A minibinder for a YgjP-like metallopeptidase domain

How does a small protein hold on to a surface that is greasy in one place and charged right beside it? That was the problem posed by our target, a YgjP-like metallopeptidase domain-containing protein from the PVC group. Its site combined a tryptophan and small nonpolar residues with arginines, a glutamate and a loop with accessible backbone. Covering nonpolar surface is generally favorable, but polar groups that lose their water need new partners.

Here is the target sequence: MDSLEPQVGVGHRDGDVVYFLGRACRLSVTHSVWKRVRLEADVLHVSLAHDTDSQRVRRLVDEWFVRQAREALPHCFAEAVARHGWRLRHARVPLVLRAPGQPCGLRLTVRPMRSRWGSCSMDGHVTLSAELVRLPQRLVEYVAVHELCHLVHHNHSAAFYFQVATCLPDWRQRRAELRAVAHSQARDKT

We began with this 64-residue minibinder: NMSREEREKAALIEAIMEVTREIEPELSEEDMAQLREFLKGASKEQLEFLLAAHRRVLAKQEAQ

Modelled complex:
Amino acid sequence: MDSLEPQVGVGHRDGDVVYFLGRACRLSVTHSVWKRVRLEADVLHVSLAHDTDSQRVRRLVDEWFVRQAREALPHCFAEAVARHGWRLRHARVPLVLRAPGQPCGLRLTVRPMRSRWGSCSMDGHVTLSAELVRLPQRLVEYVAVHELCHLVHHNHSAAFYFQVATCLPDWRQRRAELRAVAHSQARDKT
Amino acid sequence: NMSREEREKAALIEAIMEVTREIEPELSEEDMAQLREFLKGASKEQLEFLLAAHRRVLAKQEAQ
């Protein structure tokens, strides 16, 4: 299925490096009968049936990362909730993921977006950028905690950051790392 | 005097408490009490999800 979204960013070539949960993976681009993307050890194998134009490779890799994000990021988020949710008192909603047949709790959406790493509605709907799947889990955890704290304090006030620090005392270091990673990955968010 | 569901939830809560202590052995008794009260507000199915998540955290920590 062709993407209706415009191509963005630099195309991908054989030997390029991409990151999966902070781990460096080298692209291995080959011709094949079928389109396929597969991560094996530290090599992301990309095959195309026709041409290996760098923009087509980039699109196929990006689509693969969105699929990985939809699988991995819910686990990362659930783990952040498990580790930190009980520390956040007076949240507007129960800080547990919704279960089938249980209407109360957090909802999670993972989708492509480039303007921010995450967002949170007042009713407990958390959205995470699929791009987070490229980052080390400790930075994904920071983004998750940051969004959970909005369910206690909606503003970036001193009280908000106090709650972030309650969960992650090293939050300033994590925020600095996130900004540095965004710069190195050509993200314009400093 | 507890119902079956109440006993099952209590067992899930104790399992989560146990895994949490393994993840963070330095938590105070006050912290553990706060965690317990938090867990009492969750449904059985939510506790099952939480336990699975806690076990994944522990497994990742031990793999280091």

Every structure and change in binding here was predicted by computer, and none was observed in an experiment.

In the starting model, the binder's second helix gathered around the target's Trp86. Its third helix ran from the target's loop near Val96 along the helix bearing Ala78, Glu79 and Ala82. At each step, a script made mutations in the best binder so far, which I'll call the parent sequence.

1. We started with Leu35Lys and Ser43His. The binder's Leu35, in the second helix, lay against the target's Trp86, while Ser43, in the following loop, grazed the target's Gln102. The pair was expected to hurt binding badly. Lys35 still met the tryptophan and His43 brushed the target's Gln102 and Cys104, but the binder's Phe38 and Phe49 lost their contacts with the target's Val96 and Pro100, respectively. A looser fit along that target loop may have been the cost, though neither mutation could be blamed alone.

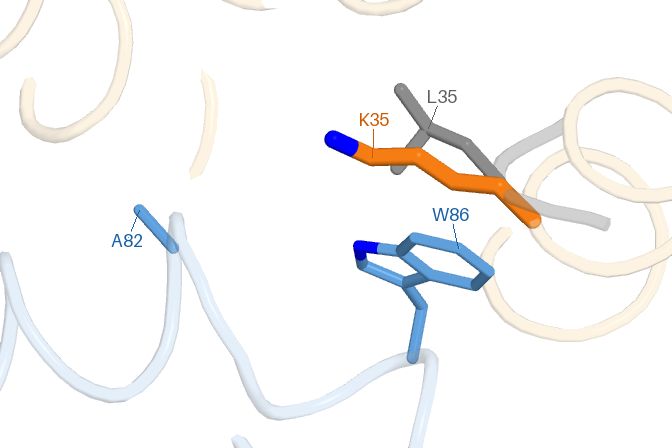
Leu35Lys beside the target's Ala82 and Trp86, with the old side chain in gray, the new one in orange and target residues in blue. In every panel, a dashed line is a polar contact in that particular model; a bond that most other predictions lack is treated as absent in the text.

2. Next came Glu24Thr and Ala53Val. Glu24, in a binder loop, formed a salt bridge with the target's Arg87, and Ala53, in the third helix, sat against the target's Ala78 and Glu79. Together they were expected to hurt a great deal. Thr24 lost the bridge, and although Val53 kept its neighbors, the binder shifted, forming other salt bridges while its Gln34 let go of the target's Trp86. Perhaps the branched valine needed more room than the two helices allowed.

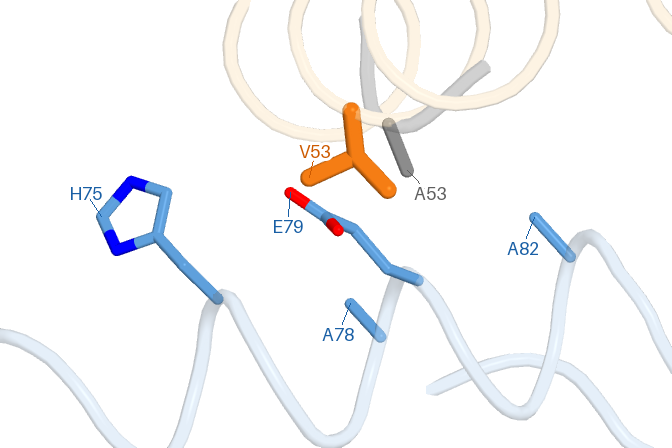
Ala53Val with the target's His75, Ala78, Glu79 and Ala82.

3. Glu24Phe and Ala53His replaced the same salt-bridging glutamate and closely packed alanine with rings. This too was expected to hurt severely. The binder could not be placed reliably, so there were no new contacts to read. Lost charge and crowding between the helices were again plausible causes.

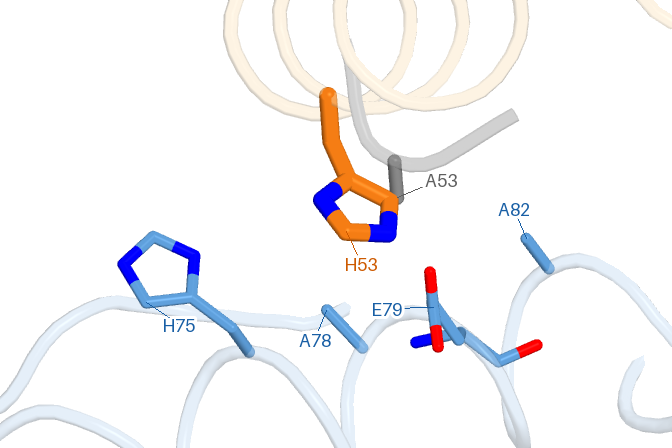
Ala53His near the target's His75, Ala78, Glu79 and Ala82.

4. This step combined Asp31Gln, Leu35Gln, Phe49His and Leu50Met. The binder's Asp31 and Leu35 both touched the target's Trp86, while in the third helix Phe49 covered the target's Ala99 and Pro100, and Leu50 met its Ala82. By a wide margin, the set was expected to hurt. No trustworthy arrangement emerged, and I can only suggest that making several packing residues more polar at once weakened the fit.

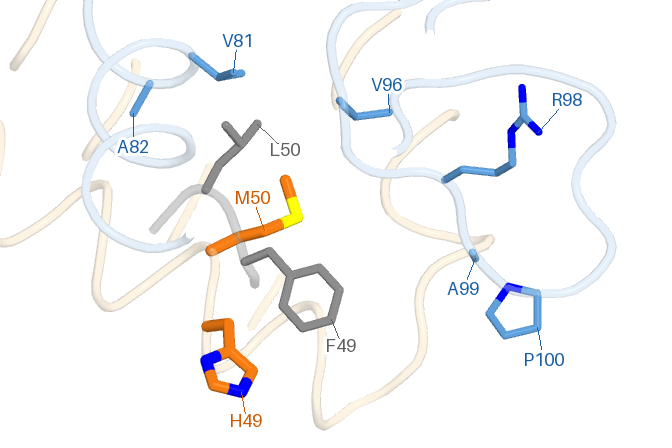
Leu50Met and Phe49His among the target's Val81, Ala82, Val96, Arg98, Ala99 and Pro100.

5. What about Phe49Leu with Lys60Asp? Phe49 rested on the target's Ala99 and Pro100, and Lys60, late in the third helix, made a salt bridge to the target's Glu79 and a hydrogen bond to its Gln137. These mutations were expected to hurt greatly, and they left the binder's position uncertain. Aspartate would put a negative charge near the target's glutamate, a likely penalty, although the leucine's share was unknown.

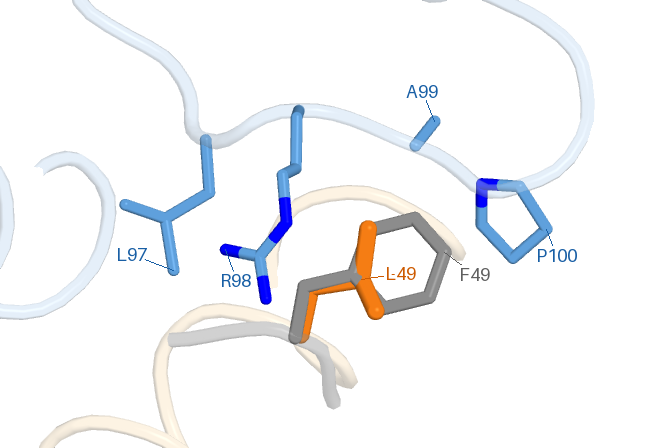
Phe49Leu beside the target's Leu97, Arg98, Ala99 and Pro100.

6. Then we had Leu27Phe, Phe38Thr, Ser43Thr and His54Asp. On the target, Leu27 touched Trp86, Phe38 nestled among Gly85, Trp86, Leu95 and Val96, Ser43 grazed Gln102, and His54 hydrogen-bonded to the backbone of Ala82. The combination was expected to hurt heavily. With no dependable complex to inspect, one reasonable guess was that threonine was too small to fill the phenylalanine's place.

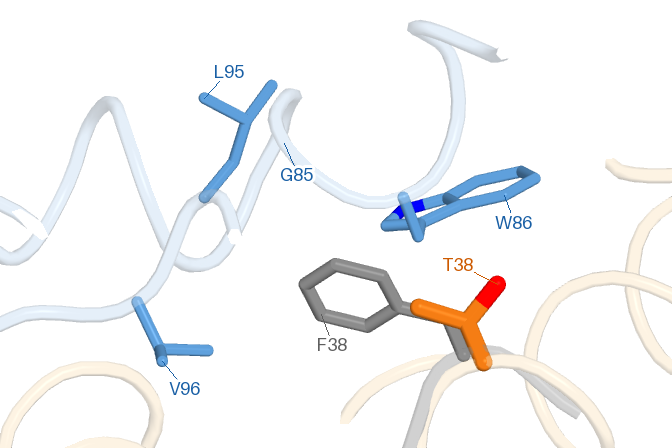
Phe38Thr, laid onto the parent sequence's pose, with the target's Gly85, Trp86, Leu95 and Val96.

7. Glu24Asp, Asp31Pro, Gln34Leu and Arg56Phe came together. Glu24 paired with the target's Arg87, Asp31 touched its Trp86, and Gln34 hydrogen-bonded to that tryptophan's backbone and to the target's Arg89. Arg56 bonded to the target's His75 and Glu79. Here the mutations were expected to hurt sharply, and the model settled on no clear binding mode. Leucine and phenylalanine side chains cannot make those polar bonds, and proline may also have disturbed the second helix.

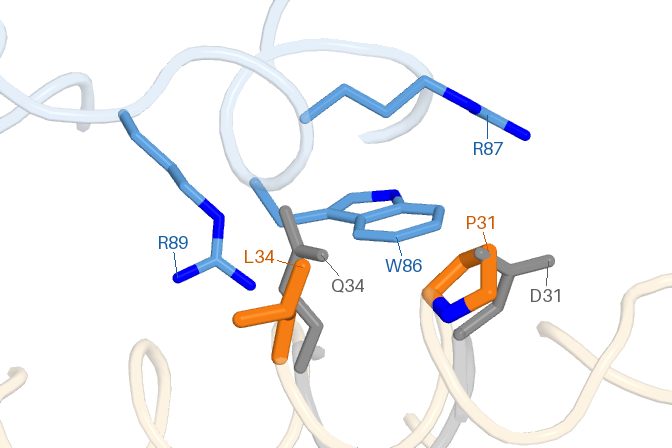
Gln34Leu and Asp31Pro, laid onto the parent sequence's pose, near the target's Trp86, Arg87 and Arg89.

8. The next set was Leu35Lys, Phe38Tyr, Phe49Ile and Val57Ile. Leu35 touched the target's Trp86, and Phe38 lay between that tryptophan and the target's Leu95 and Val96. Phe49 covered the target's Ala99 and Pro100, and Val57 met its Glu79 and Arg83. These mutations were expected to help greatly, and all four entered the parent sequence. Tyr38 kept the ring's packing and added a hydrogen bond to the backbone of the target's Leu95. Ile49 now lay on the target's Leu97 and Ala99, while Lys35 and Ile57 kept their predecessors' partners. The binder's His54 lost its backbone hydrogen bond. Tyrosine offered an attractive explanation, since it could satisfy a polar backbone group while still covering nonpolar surface, but it was never tested alone. Notice that Leu35Lys had also appeared in step 1, in different company and with the opposite outcome.

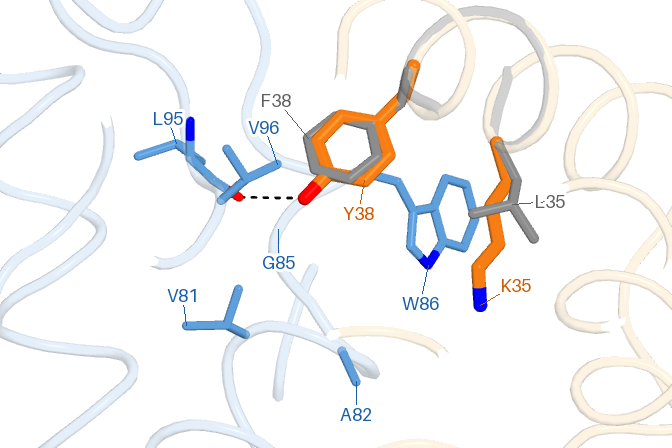
Phe38Tyr and Leu35Lys with the target's Val81, Ala82, Gly85, Trp86, Leu95 and Val96.

9. On that background came Asp31Asn and Glu45Tyr. Asp31 leaned on the target's Trp86, and Glu45, early in the third helix, only skimmed the target's Ala99 and Gln102. The pair was expected to hurt. Asn31 kept its contact and Tyr45 settled against both loop residues, but the binder's Tyr38 lost the target's Val96, and the binder's Gln46 lost its hydrogen bond to the backbone of the target's Leu97. The new packing may have come at the expense of more useful contacts.

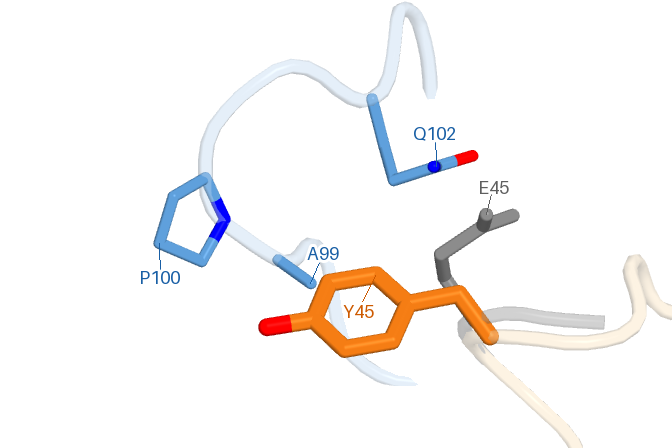
Glu45Tyr beside the target's Ala99, Pro100 and Gln102.

10. Ser43His was then paired with His54Ala. Ser43 hardly reached the target's Gln102, and His54 rested on the target's Ala82. This pairing was expected to help, and both mutations joined the parent sequence. His43 lay against Gln102 and hydrogen-bonded to it, while Ala54 kept only a light touch on Ala82. The new bond may have contributed, and His54, already without its own bond, may have been cheap to give up. His43 had made no such bond in step 1, so its value probably depended on its surroundings.

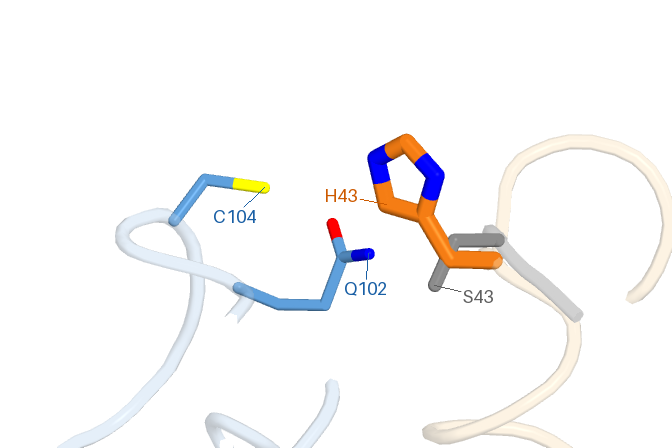
Ser43His with the target's Gln102 and Cys104.

11. Lys35Leu, Tyr38Phe and Ile49Phe restored three starting residues, accompanied by Gly41Ser. By now Lys35 both touched the target's Trp86 and hydrogen-bonded to the backbone of its Ala82. Tyr38 bonded to the target's Leu95, Ile49 lay on its Leu97 and Ala99, and Gly41 had no lasting partner. The change was expected to hurt. Both backbone bonds vanished and the binder shifted, with Phe38 reaching the target's Val81 and Val93, and Phe49 moving to its Ala78, Cys104 and Leu106. Ser41 merely brushed the target's Pro94. This suggested that the residues from step 8 helped hold the alignment, although the serine complicated the comparison.

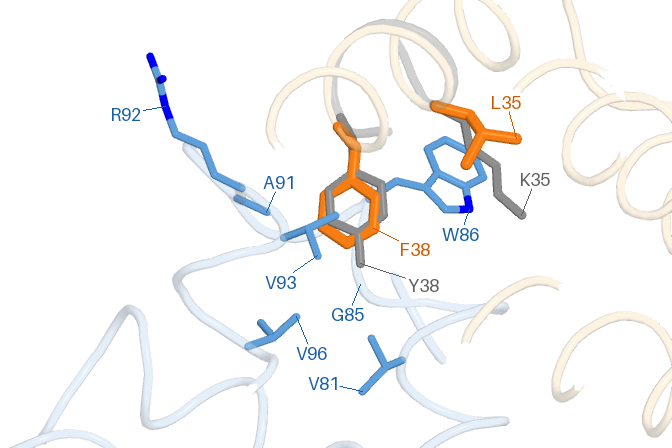
Tyr38Phe and Lys35Leu among target residues including Val81, Gly85, Trp86, Val93 and Val96.

12. We moved on to Leu27Ile and Gln61Asn. Leu27, in the loop before the second helix, lay against the target's Trp86, and Gln61 just reached the target's Arg83. These mutations were expected to hurt. Both new residues kept the same partners, and the binder's Asp31 even gained a salt bridge with the target's Arg87, so the contacts did not explain the result.

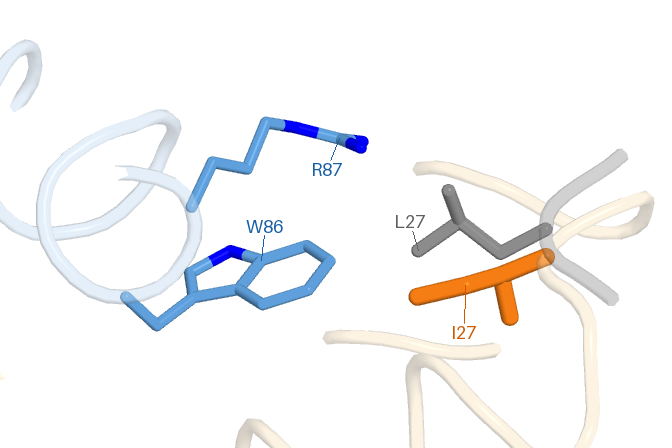
Leu27Ile next to the target's Trp86 and Arg87.

13. Glu24Asp, Leu50Asp, Ala54Met and Arg56Tyr followed. Glu24 and Arg56 formed salt bridges with the target's Arg87 and Glu79, respectively, while Leu50 covered the target's Ala82 and Ala54 grazed it. Taken together, they were expected to hurt badly. Asp24 switched to the target's Arg83 and Met54 pressed on Ala82, but Asp50 left that alanine and Tyr56 scarcely reached Glu79. Contacts around the target's Gly85 and Trp86 were lost too. Putting a charge on a nonpolar patch while removing a salt bridge probably unsettled the wider interface.

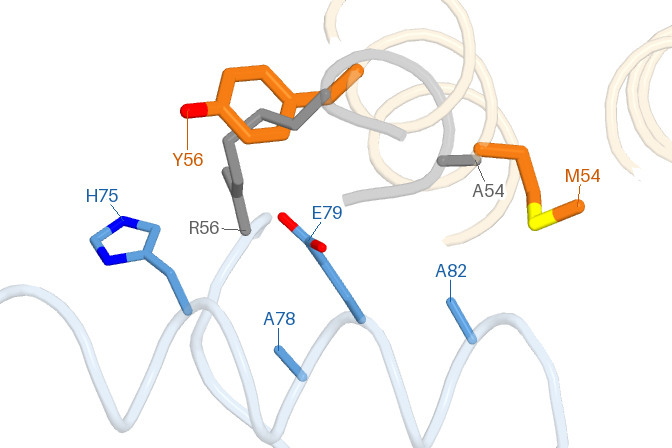
Arg56Tyr and Ala54Met with the target's His75, Ala78, Glu79 and Ala82.

14. Another step brought Leu27His, Tyr38Asp, Glu45Gln and Ile57Thr. Leu27 and Tyr38 both touched the target's Trp86, with the tyrosine also bonding to its Leu95. Glu45 now hydrogen-bonded to the target's Gln102, and Ile57 lay across its Glu79 and Arg83. The set was expected to hurt severely, and no reliable placement was found. Stripping away so much nonpolar surface, including the aromatic ring, seemed the likeliest cause.

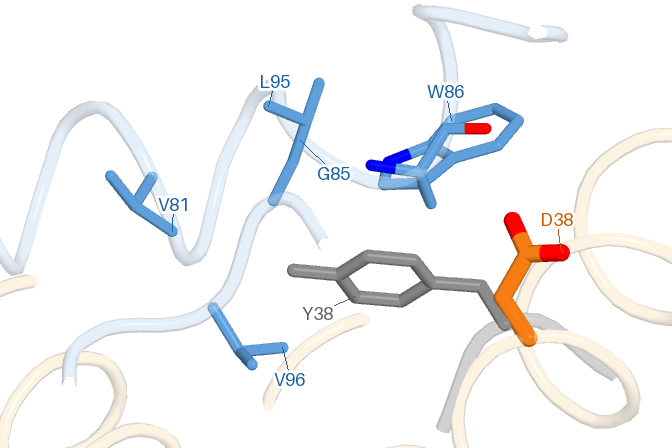
Tyr38Asp, laid onto the parent sequence's pose, with the target's Val81, Gly85, Trp86, Leu95 and Val96.

15. Leu27Ala and Gln34Phe changed two neighbors of the target's Trp86. Both old residues lay against it, and Gln34 also hydrogen-bonded to its backbone and to the target's Arg89. The two were expected to hurt. Ala27 made no consistent contact, and Phe34 kept the packing without the hydrogen bonds. A new bond from the binder's Gln61 to the target's Arg83 apparently did not make up the difference.

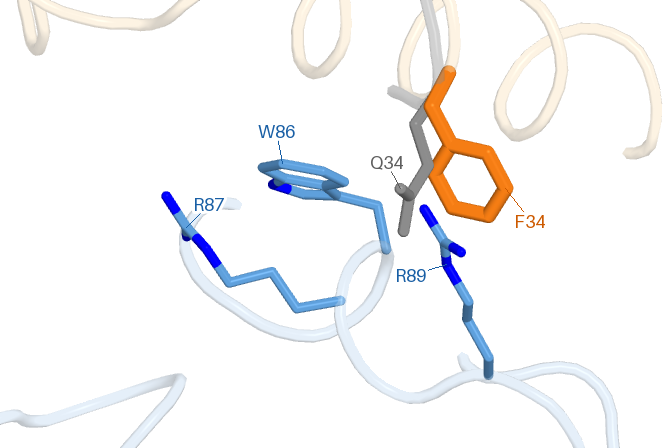
Gln34Phe beside the target's Trp86, Arg87 and Arg89.

The best design was therefore the one from step 10, carrying Leu35Lys, Phe38Tyr, Ser43His, Phe49Ile, His54Ala and Val57Ile. It was predicted to bind far better than the starting design, with a confidently modelled interface.

Here is its sequence: NMSREEREKAALIEAIMEVTREIEPELSEEDMAQKREYLKGAHKEQLEILLAAARRILAKQEAQ

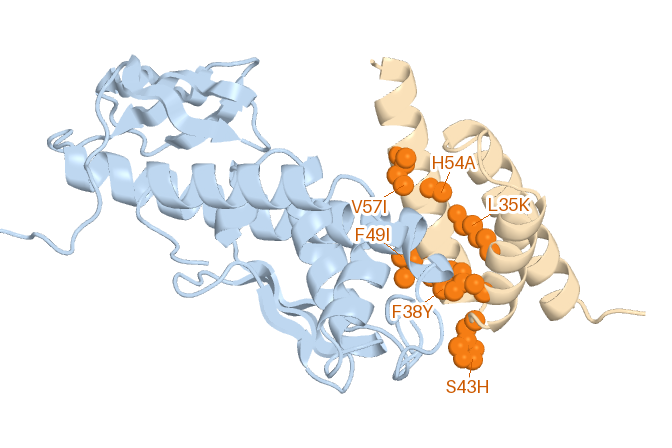
The whole final complex, with the target in pale blue, the binder in pale orange and side chains that differ from the start as orange spheres.

So what did this target want? Around its Trp86, the predictions favored a binder with leucine at 27, aspartate at 31, and side chains that both packed and hydrogen-bonded to target backbone: glutamine at 34, lysine at 35 and tyrosine at 38. Along the target's loop, they favored the binder's His43, Glu45 and Gln46 for hydrogen bonds, with Ile49 for packing. Against the target's helix, they favored nonpolar Leu50 and Ile57 and small alanines at 53 and 54. Complementary charges completed the site, with the binder's Glu24 facing the target's Arg87, and the binder's Arg56 and Lys60 facing the target's Glu79.

The predictions went against designs that removed those salt bridges, enlarged position 53, put small polar residues at 38 or an acid at 50, or traded the hydrogen bonds of position 34 for nonpolar bulk. Because the mutations always came in groups, these preferences were better supported as combinations than as rules for single residues.